The target was a Dabb family protein from Coprobacillaceae, or possibly one domain of it.

Target sequence: MIKHMVMWNLQEGKTVEDAKMVKSKLEGLKNEIDFLKEIHVYLNYLTSSDRQIVLECLFETEDDLKAYQVHPKHVAVSNFVKSVTNDRVCIDYQM

Starting nanobody, numbered sequentially along the chain: QVQLQESGGGLVQAGGSLRLSCAASGNTSNIALMGWYRQAPGKEREFVAGIASGGKLLYADSVKGRFTISRDNAKNTVYLQMNSLKPEDTAVYYCAVRKQSPEDPFDFTQYWGQGTQVTVSS

This is the structural model for those sequences.
């Protein structure tokens, strides 16, 4: 099992409604990508954190993660995410 | 840079079959996805089928069960077998390669072939 975790900030001038849209679009991929086992997005409102949005995904294999990265449905969502976020960090690890 | 050559398009009656081929040549390094898109008149180009670098097969919902993508790694060639064709499958079919950027592993560039016309008559 592979865990894929990504965190972002919102761009300057973007709002909580943009973050909600990121959550909605990313979580909607669960219905579009059958090898995406789990996907959850959490929005941060606590001042102690230095990121505002966190994504966690679960894949059975590294090849499934690679396919997710290039899946056309994910690419479309990723383009939207890039348009409203910055400061992307990512960690992938085997469970 | 990578060059893509499609073949196999043509005119076919509804219910019929066609097989498309796409050979990649030139710079074929860092290919993350290789496959097919299509564009009907007045519509946006849409994904049809592809093979990810790890071998995972991807299909648009509209073609699942009717189209089959396959790869011959020795020839850097992908094939699209199209069965049970419908008039709404009529489009220009483009071979496409998505390459991962050597500078940023989360950045990709799309490369296109010239396209091959598929026409399905009713």
């Amino acid at each position: 099992m592979i865990k894929h975790m990504v965190m972002w900030n919102l761009q300057e001038g973007k709002t909580v409604e943009d973050a909600k849209m990121v959550k909605s679009k990313l979580e909607g991929l669960k219905n579009e990508i059958d090898f995406l086992k789990e996907i959850h997005v959490y929005l941060n409102y606590l001042t102690s954190s230095d990121r505002q949005i966190v994504l966690e995904c679960l894949f059975e294999t590294e090849d499934d993660l690679k396919a997710y990265q290039v899946h056309p449905k994910h690419v479309a969502v990723s383009n939207f995410v890039k348009s409203v976020t910055n400061d992307r960090v990512c960690i992938d690890y085997q469970m | 840079q990578v060059q893509l050559q499609e073949s196999g398009g043509g005119l076919v009656q509804a219910g019929g079959s066609l097989r498309l081929s796409c050979a990649a040549s030139g710079n074929t390094s860092n290919i993350a996805l290789m496959g097919w898109y299509r564009q009907a008149p007045g519509k946006e180009r849409e994904f049809v089928a592809g093979i990810a670098s790890g071998g995972k097969l991807l299909y648009a919902d509209s073609v699942k069960g009717r189209f089959t993508i396959s790869r011959d790694n020795a020839k850097n060639t992908v094939y699209l077998q199209m069965n049970s064709l419908k008039p709404e499958d009529t489009a220009v079919y483009y071979c496409a390669v998505r390459k991962q950027s050597p500078e940023d592993p989360f950045d990709f560039t799309q490369y296109w072939g010239q396209g091959t016309q598929v026409t399905v008559s009713s």

All structures and outcomes described here were computed rather than measured, and remain unverified predictions.

The first mutant, A52L in CDR2, was a much poorer predicted binder than the starting design, which remained the reference. The binder's Ala52 had rested against Ala67 of a target helix, and with leucine the complex could no longer be placed reliably. Two alanines allow a very close approach, which probably left no room for a larger side chain.

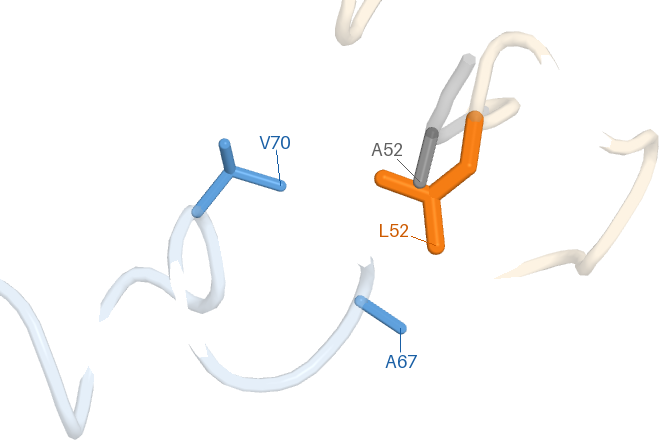
A52L beside target Ala67 and Val70, with the old side chain in gray, the new one in orange and target residues in blue. These views use one predicted model apiece and draw its polar contacts as dashes; the discussion ignores those that don't recur across predictions.

R98E, in CDR3, was expected to reduce affinity and was dropped. The binder's Arg98 had lain against target Val70 and Val75, whereas glutamate only grazed them. Arginine has a long hydrocarbon stem that can cover valines, and a shorter side chain ending in a carboxylate presumably suited this nonpolar patch less well.

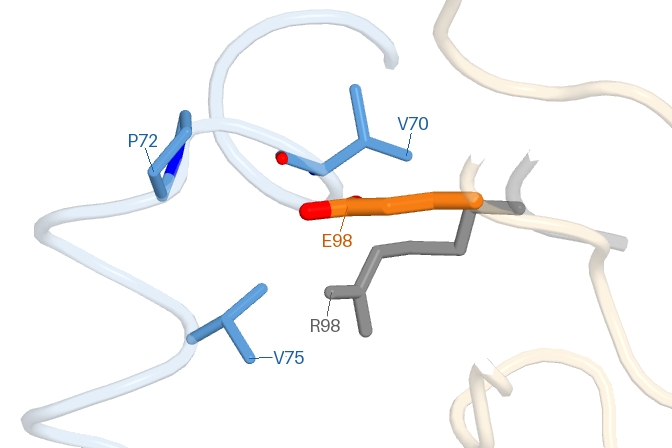
R98E with target Val70, Pro72 and Val75.

Combining S29D in CDR1 with R98L gave a better predicted binder, which became the reference. Position 29 had no lasting contact with the target as either serine or aspartate. Leu98 kept the contact with target Val70 but not with Val75. Elsewhere, the binder's Leu33 reached target Pro72, and its Lys64 and Asp107 formed salt bridges with target Asp34 and Lys82, respectively. An uncharged leucine beside a valine makes chemical sense, but neither replacement was tested alone, so the gain belonged to the pair.

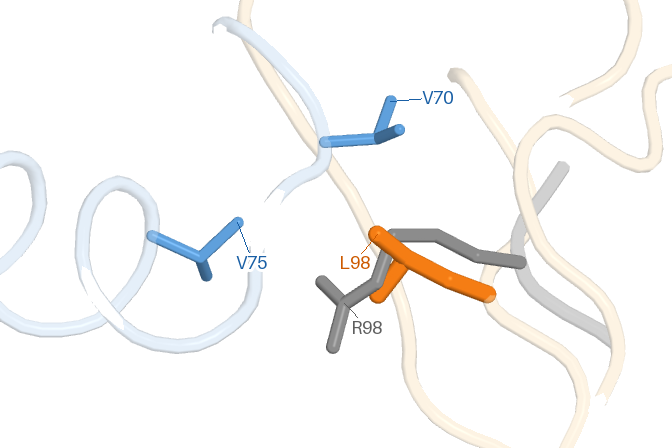
R98L with target Val70 and Val75.

L58V, in CDR2, lowered the predicted affinity and was not kept. The binder's Leu58 had touched both Phe35 and His71 of the target, while valine reached only His71. Valine is one carbon shorter and was apparently unable to span the two rings.

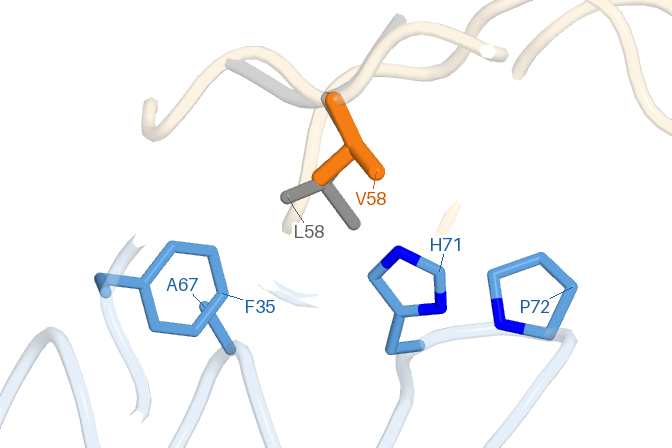
L58V with target Phe35, Ala67, His71 and Pro72.

The CDR1 mutant L33I was a far poorer predicted binder than the reference. The binder's Leu33 had covered target Val70 and Pro72, but isoleucine held only Val70. Binder Ala52 also came away from target Ala67, and binder Leu98 from Val70. Isoleucine is the same size as leucine but branches nearer the backbone, so a difference in shape seemed enough to disturb the neighboring contacts.

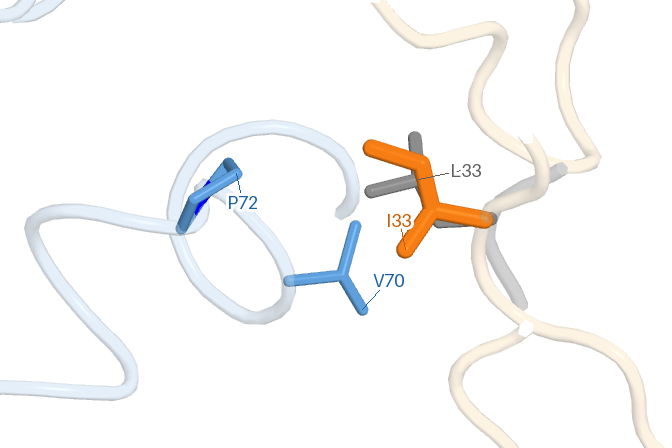
L33I with target Val70 and Pro72.

Together, K56L in CDR2 and D107A in CDR3 were expected to reduce affinity sharply, and both were discarded. The binder's Lys56 had run along target Phe35 and Ala67 and formed a salt bridge with Asp64, while its Asp107 had paired with target Lys82. The mutant had no dependable binding position. Losing both charge pairs was a plausible cause, although the share of each was unknown.

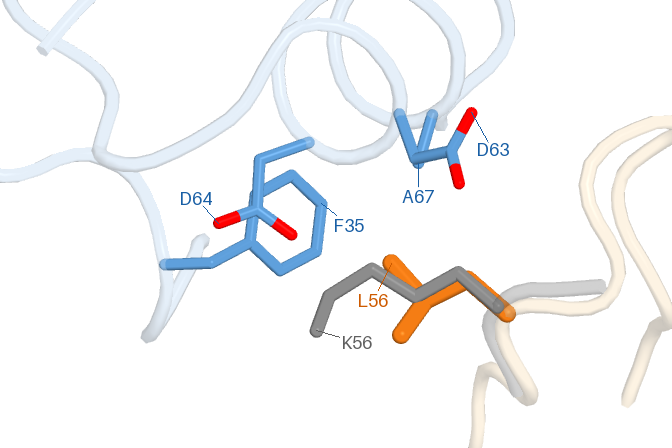
K56L with target Phe35, Asp63, Asp64 and Ala67.

A mutant carrying L58F and the CDR3 replacement F108E was also a much poorer predicted binder. In the reference, Leu58 met target Phe35 and His71, and Phe108 met target Val70. With both replaced, the prediction settled on no trustworthy arrangement. A bulkier ring at 58 might have crowded the site, or a charge at 108 might have been unwelcome near the valine.

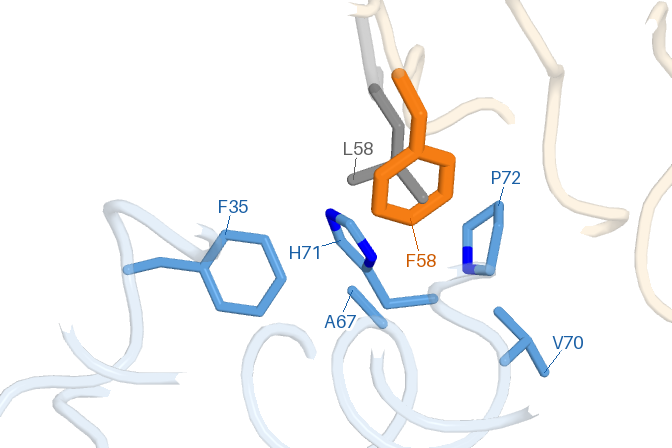
L58F with target Phe35, Ala67, Val70, His71 and Pro72.

With A52G, affinity was expected to fall, so the reference stood. Glycine lacks the methyl group through which the binder's Ala52 had touched target Ala67, and it made no persistent contact. Alongside the leucine result, this suggested a space that fitted about one methyl group.

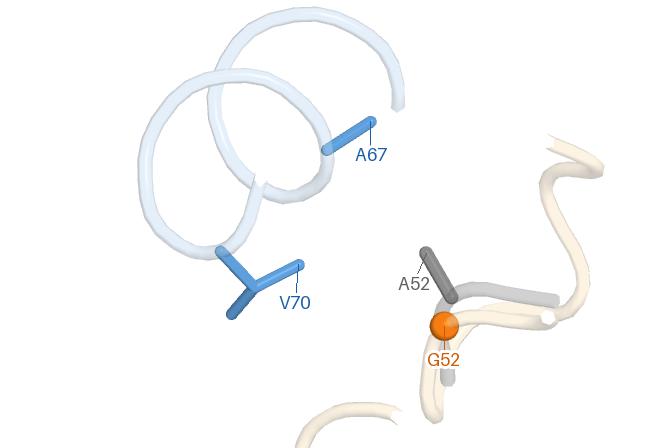
A52G with target Ala67 and Val70.

F108G produced a poorer predicted binder and was set aside. The binder's Phe108 had leaned on target Val70, and glycine offered nothing in its place. The ring probably helped shield this nonpolar surface from water, though glycine may also have loosened CDR3.

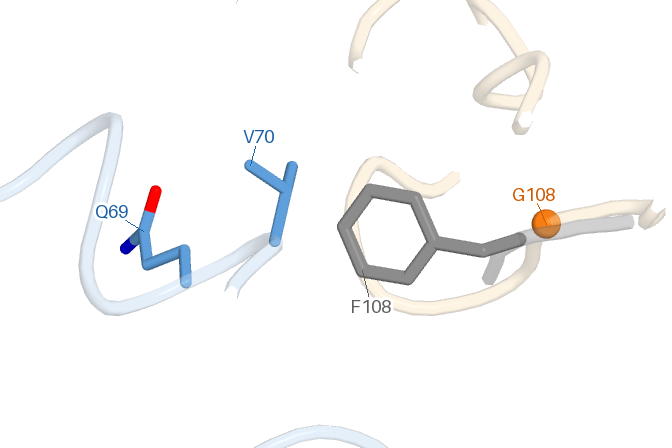
F108G with target Gln69 and Val70.

L58W was expected to reduce affinity greatly. Tryptophan kept the leucine's contacts with target Phe35 and His71 and added Ala67, Val70 and Pro72, while binder Phe108 picked up target Gln69. However, the binder's Leu33 lost target Val70, its Ala52 lost Ala67, and its Lys56 lost close contact with Asp64. The large ring seemed to gain its contacts by displacing its neighbors, and the reference kept leucine.

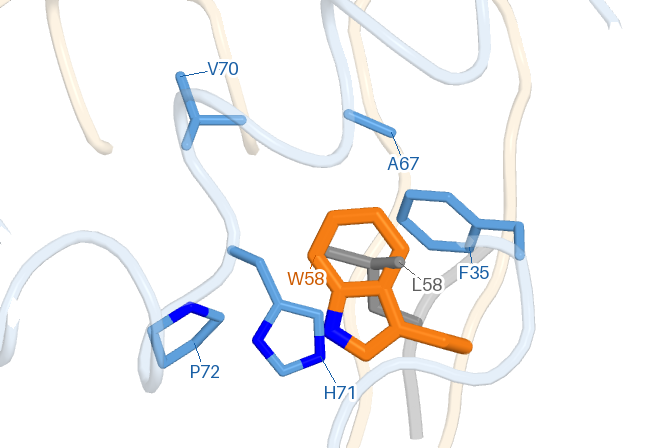
L58W with target Phe35, Ala67, Val70, His71 and Pro72.

A32G, in CDR1, was expected to enhance affinity greatly, and this mutant became the reference. The binder's residue 32 only brushed target Val70 before and after, and the contacts that changed were in CDR3. There, Gln100 gained target Val70, Phe106 gained His74, Phe108 moved from Val70 to Val75, and Asp107 lost its salt bridge with Lys82. Removing the methyl group may have given the loops room or backbone freedom to settle differently, an indirect effect that the contacts at position 32 could not explain.

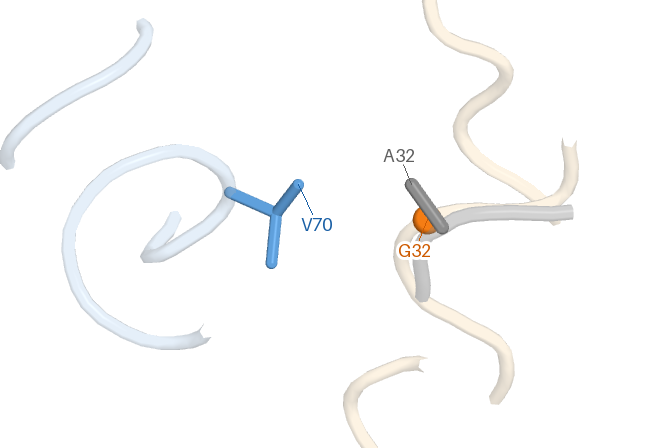
A32G with target Val70.

The CDR3 pair L98F and Q100L made a far poorer predicted binder than this new reference. Both positions still touched target Val70, and Leu100 also reached Lys66. Binder Ser53 gained target Lys66 as well, Asp104 formed a salt bridge with target Arg88, and Phe106 traded target Gln69 for Ser78. Meanwhile, binder Leu33 lost target Pro72 and binder Leu58 lost target Phe35. The nanobody appeared to have shifted at the expense of these nonpolar contacts, and neither replacement was retained.

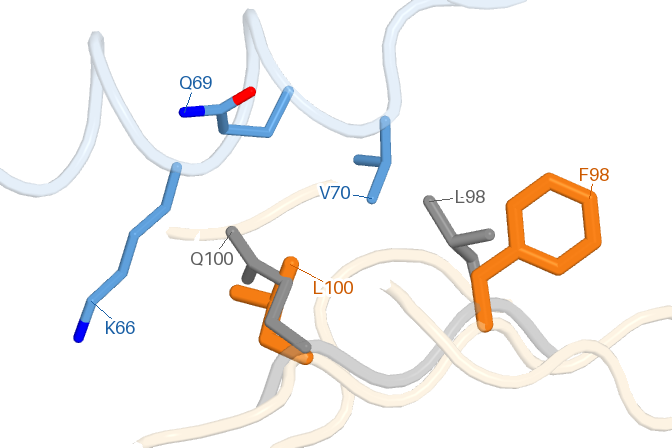
Q100L and L98F with target Lys66, Gln69 and Val70, the old binder laid onto the new pose.

Predicted affinity dropped steeply when L58D was combined with D107T, leaving the reference unchanged. The binder's Asp58 formed a hydrogen bond with target His71 in place of leucine's nonpolar contacts with Phe35 and His71. Its Thr107 formed a hydrogen bond with target Lys82, which Asp107 had only skimmed in this reference. The new bonds may not have repaid the cost of putting a charge beside Phe35, but the two replacements could not be judged separately.

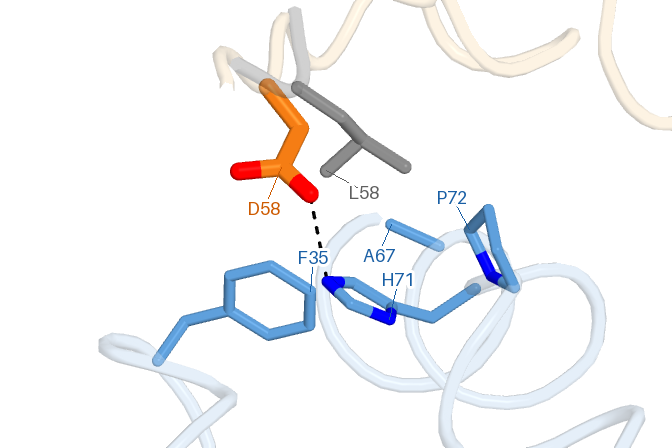
L58D with target Phe35, Ala67, His71 and Pro72.

F106T, in CDR3, yielded a better predicted binder and was adopted as the reference. The binder's Phe106 had lain against target Gln69, His74 and Arg88, with a backbone hydrogen bond to Lys82. Threonine gave up the ring's contacts but kept that bond. In addition, binder Asp104 formed a salt bridge with target Arg88, and binder Asp107 regained its bridge with Lys82. A small polar residue probably suited this polar part of the target by letting the flanking aspartates approach their partners.

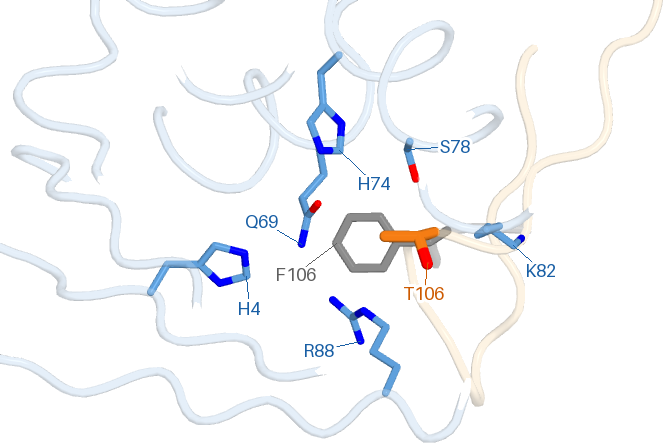
F106T with target His4, Gln69, His74, Ser78, Lys82 and Arg88.

L98I was expected to reduce affinity and was not carried forward. The binder's Leu98 had sat firmly against target Val70, whereas isoleucine made only glancing contact with Val70 and Val75. As at position 33, branching near the backbone seemed to fit less well than leucine's shape.

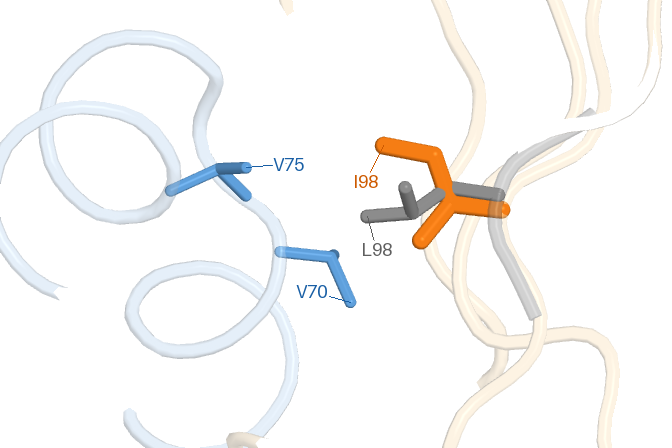
L98I with target Val70 and Val75.

On its own, L98F gave a poorer predicted binder, and leucine stayed. Unlike Leu98, the phenylalanine had no stable contact with the target. Binder Gln100 also lost target Val70, and binder Phe108 moved from target Gln69 onto Val70. A closer contact of binder Asp104 with target Arg88 and a hydrogen bond from binder Thr106 to target Lys82 did not compensate. Here, as when it was paired with Q100L, the ring may have been too bulky to leave the surrounding contacts intact.

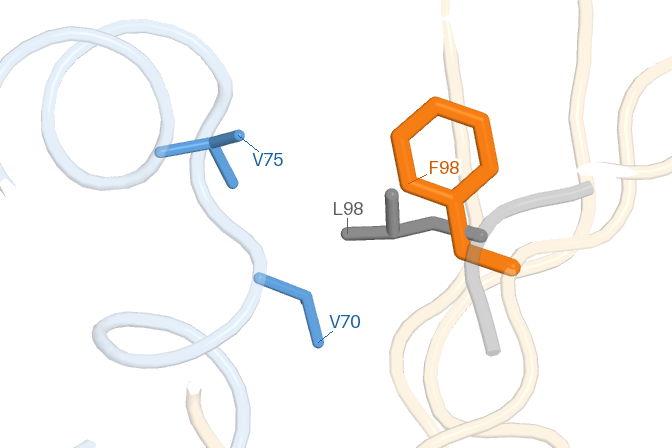
L98F with target Val70 and Val75.

G32L was expected to reduce affinity severely, and it was rejected. Leucine made a full contact with target Val70, which the binder's Gly32 had only brushed, and binder Thr106 gained target Arg88. But the binder's Gln100 lost Val70, its Asp104 lost the salt bridge with Arg88, and its Phe108 lost target Gln69. Glycine had outperformed both alanine and leucine, suggesting that a side chain here hindered the placement of CDR3.

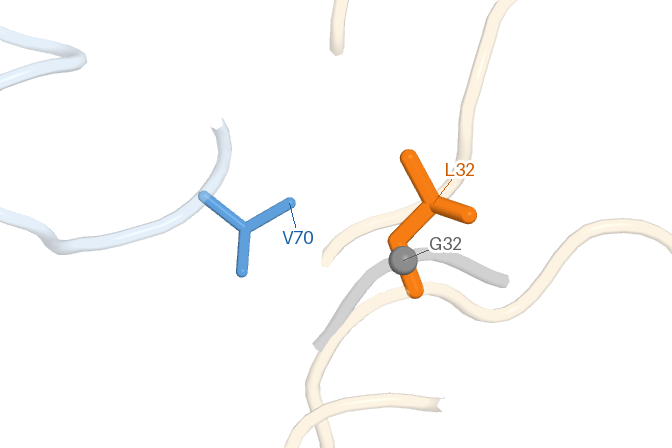
G32L with target Val70.

The best design overall was the reference established by F106T, carrying S29D, A32G, R98L and F106T. It was a far better predicted binder than the starting nanobody, and its interface was modelled with confidence.

Final sequence: QVQLQESGGGLVQAGGSLRLSCAASGNTDNIGLMGWYRQAPGKEREFVAGIASGGKLLYADSVKGRFTISRDNAKNTVYLQMNSLKPEDTAVYYCAVLKQSPEDPTDFTQYWGQGTQVTVSS

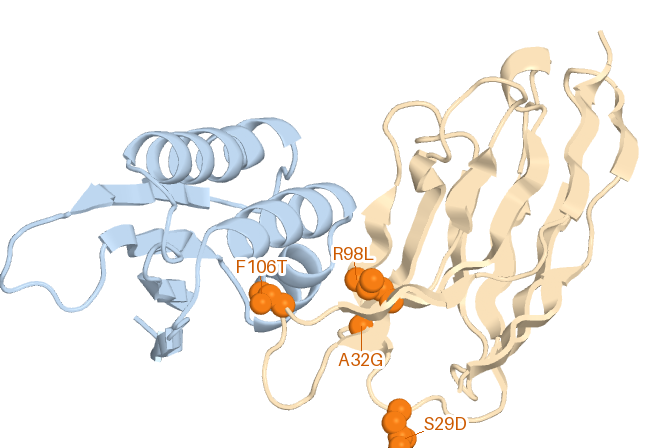
The final complex, with the target in pale blue, the binder in pale orange and the side chains that differ from the start as orange spheres.

The predictions favored a closely fitted nonpolar surface around target Val70, with charge pairs at its edges. On the binder, they favored leucine at 33 against Val70 and Pro72, at 58 across Phe35 and His71, and at 98 against Val70. Alanine suited position 52, opposite target Ala67, and phenylalanine suited 108, beside target Gln69 and Val75. Binder Phe47 and Gln100 completed the cover of Pro72 and Val70, though neither was tested alone. The binder's Lys56, Asp104 and Asp107 paired with target Asp64, Arg88 and Lys82, respectively, and seemed worth preserving. Glycine at binder position 32 and threonine at 106 were favored, probably because they left room for other contacts.

The predictions disfavored extra bulk at binder positions 32, 52, 58 and 98, isoleucine for leucine at 33 or 98, trimming the side chains at 52, 58 or 108, and acidic residues facing the nonpolar patch. A side chain that touched more of the target was no predicted advantage when its neighbors lost their own contacts.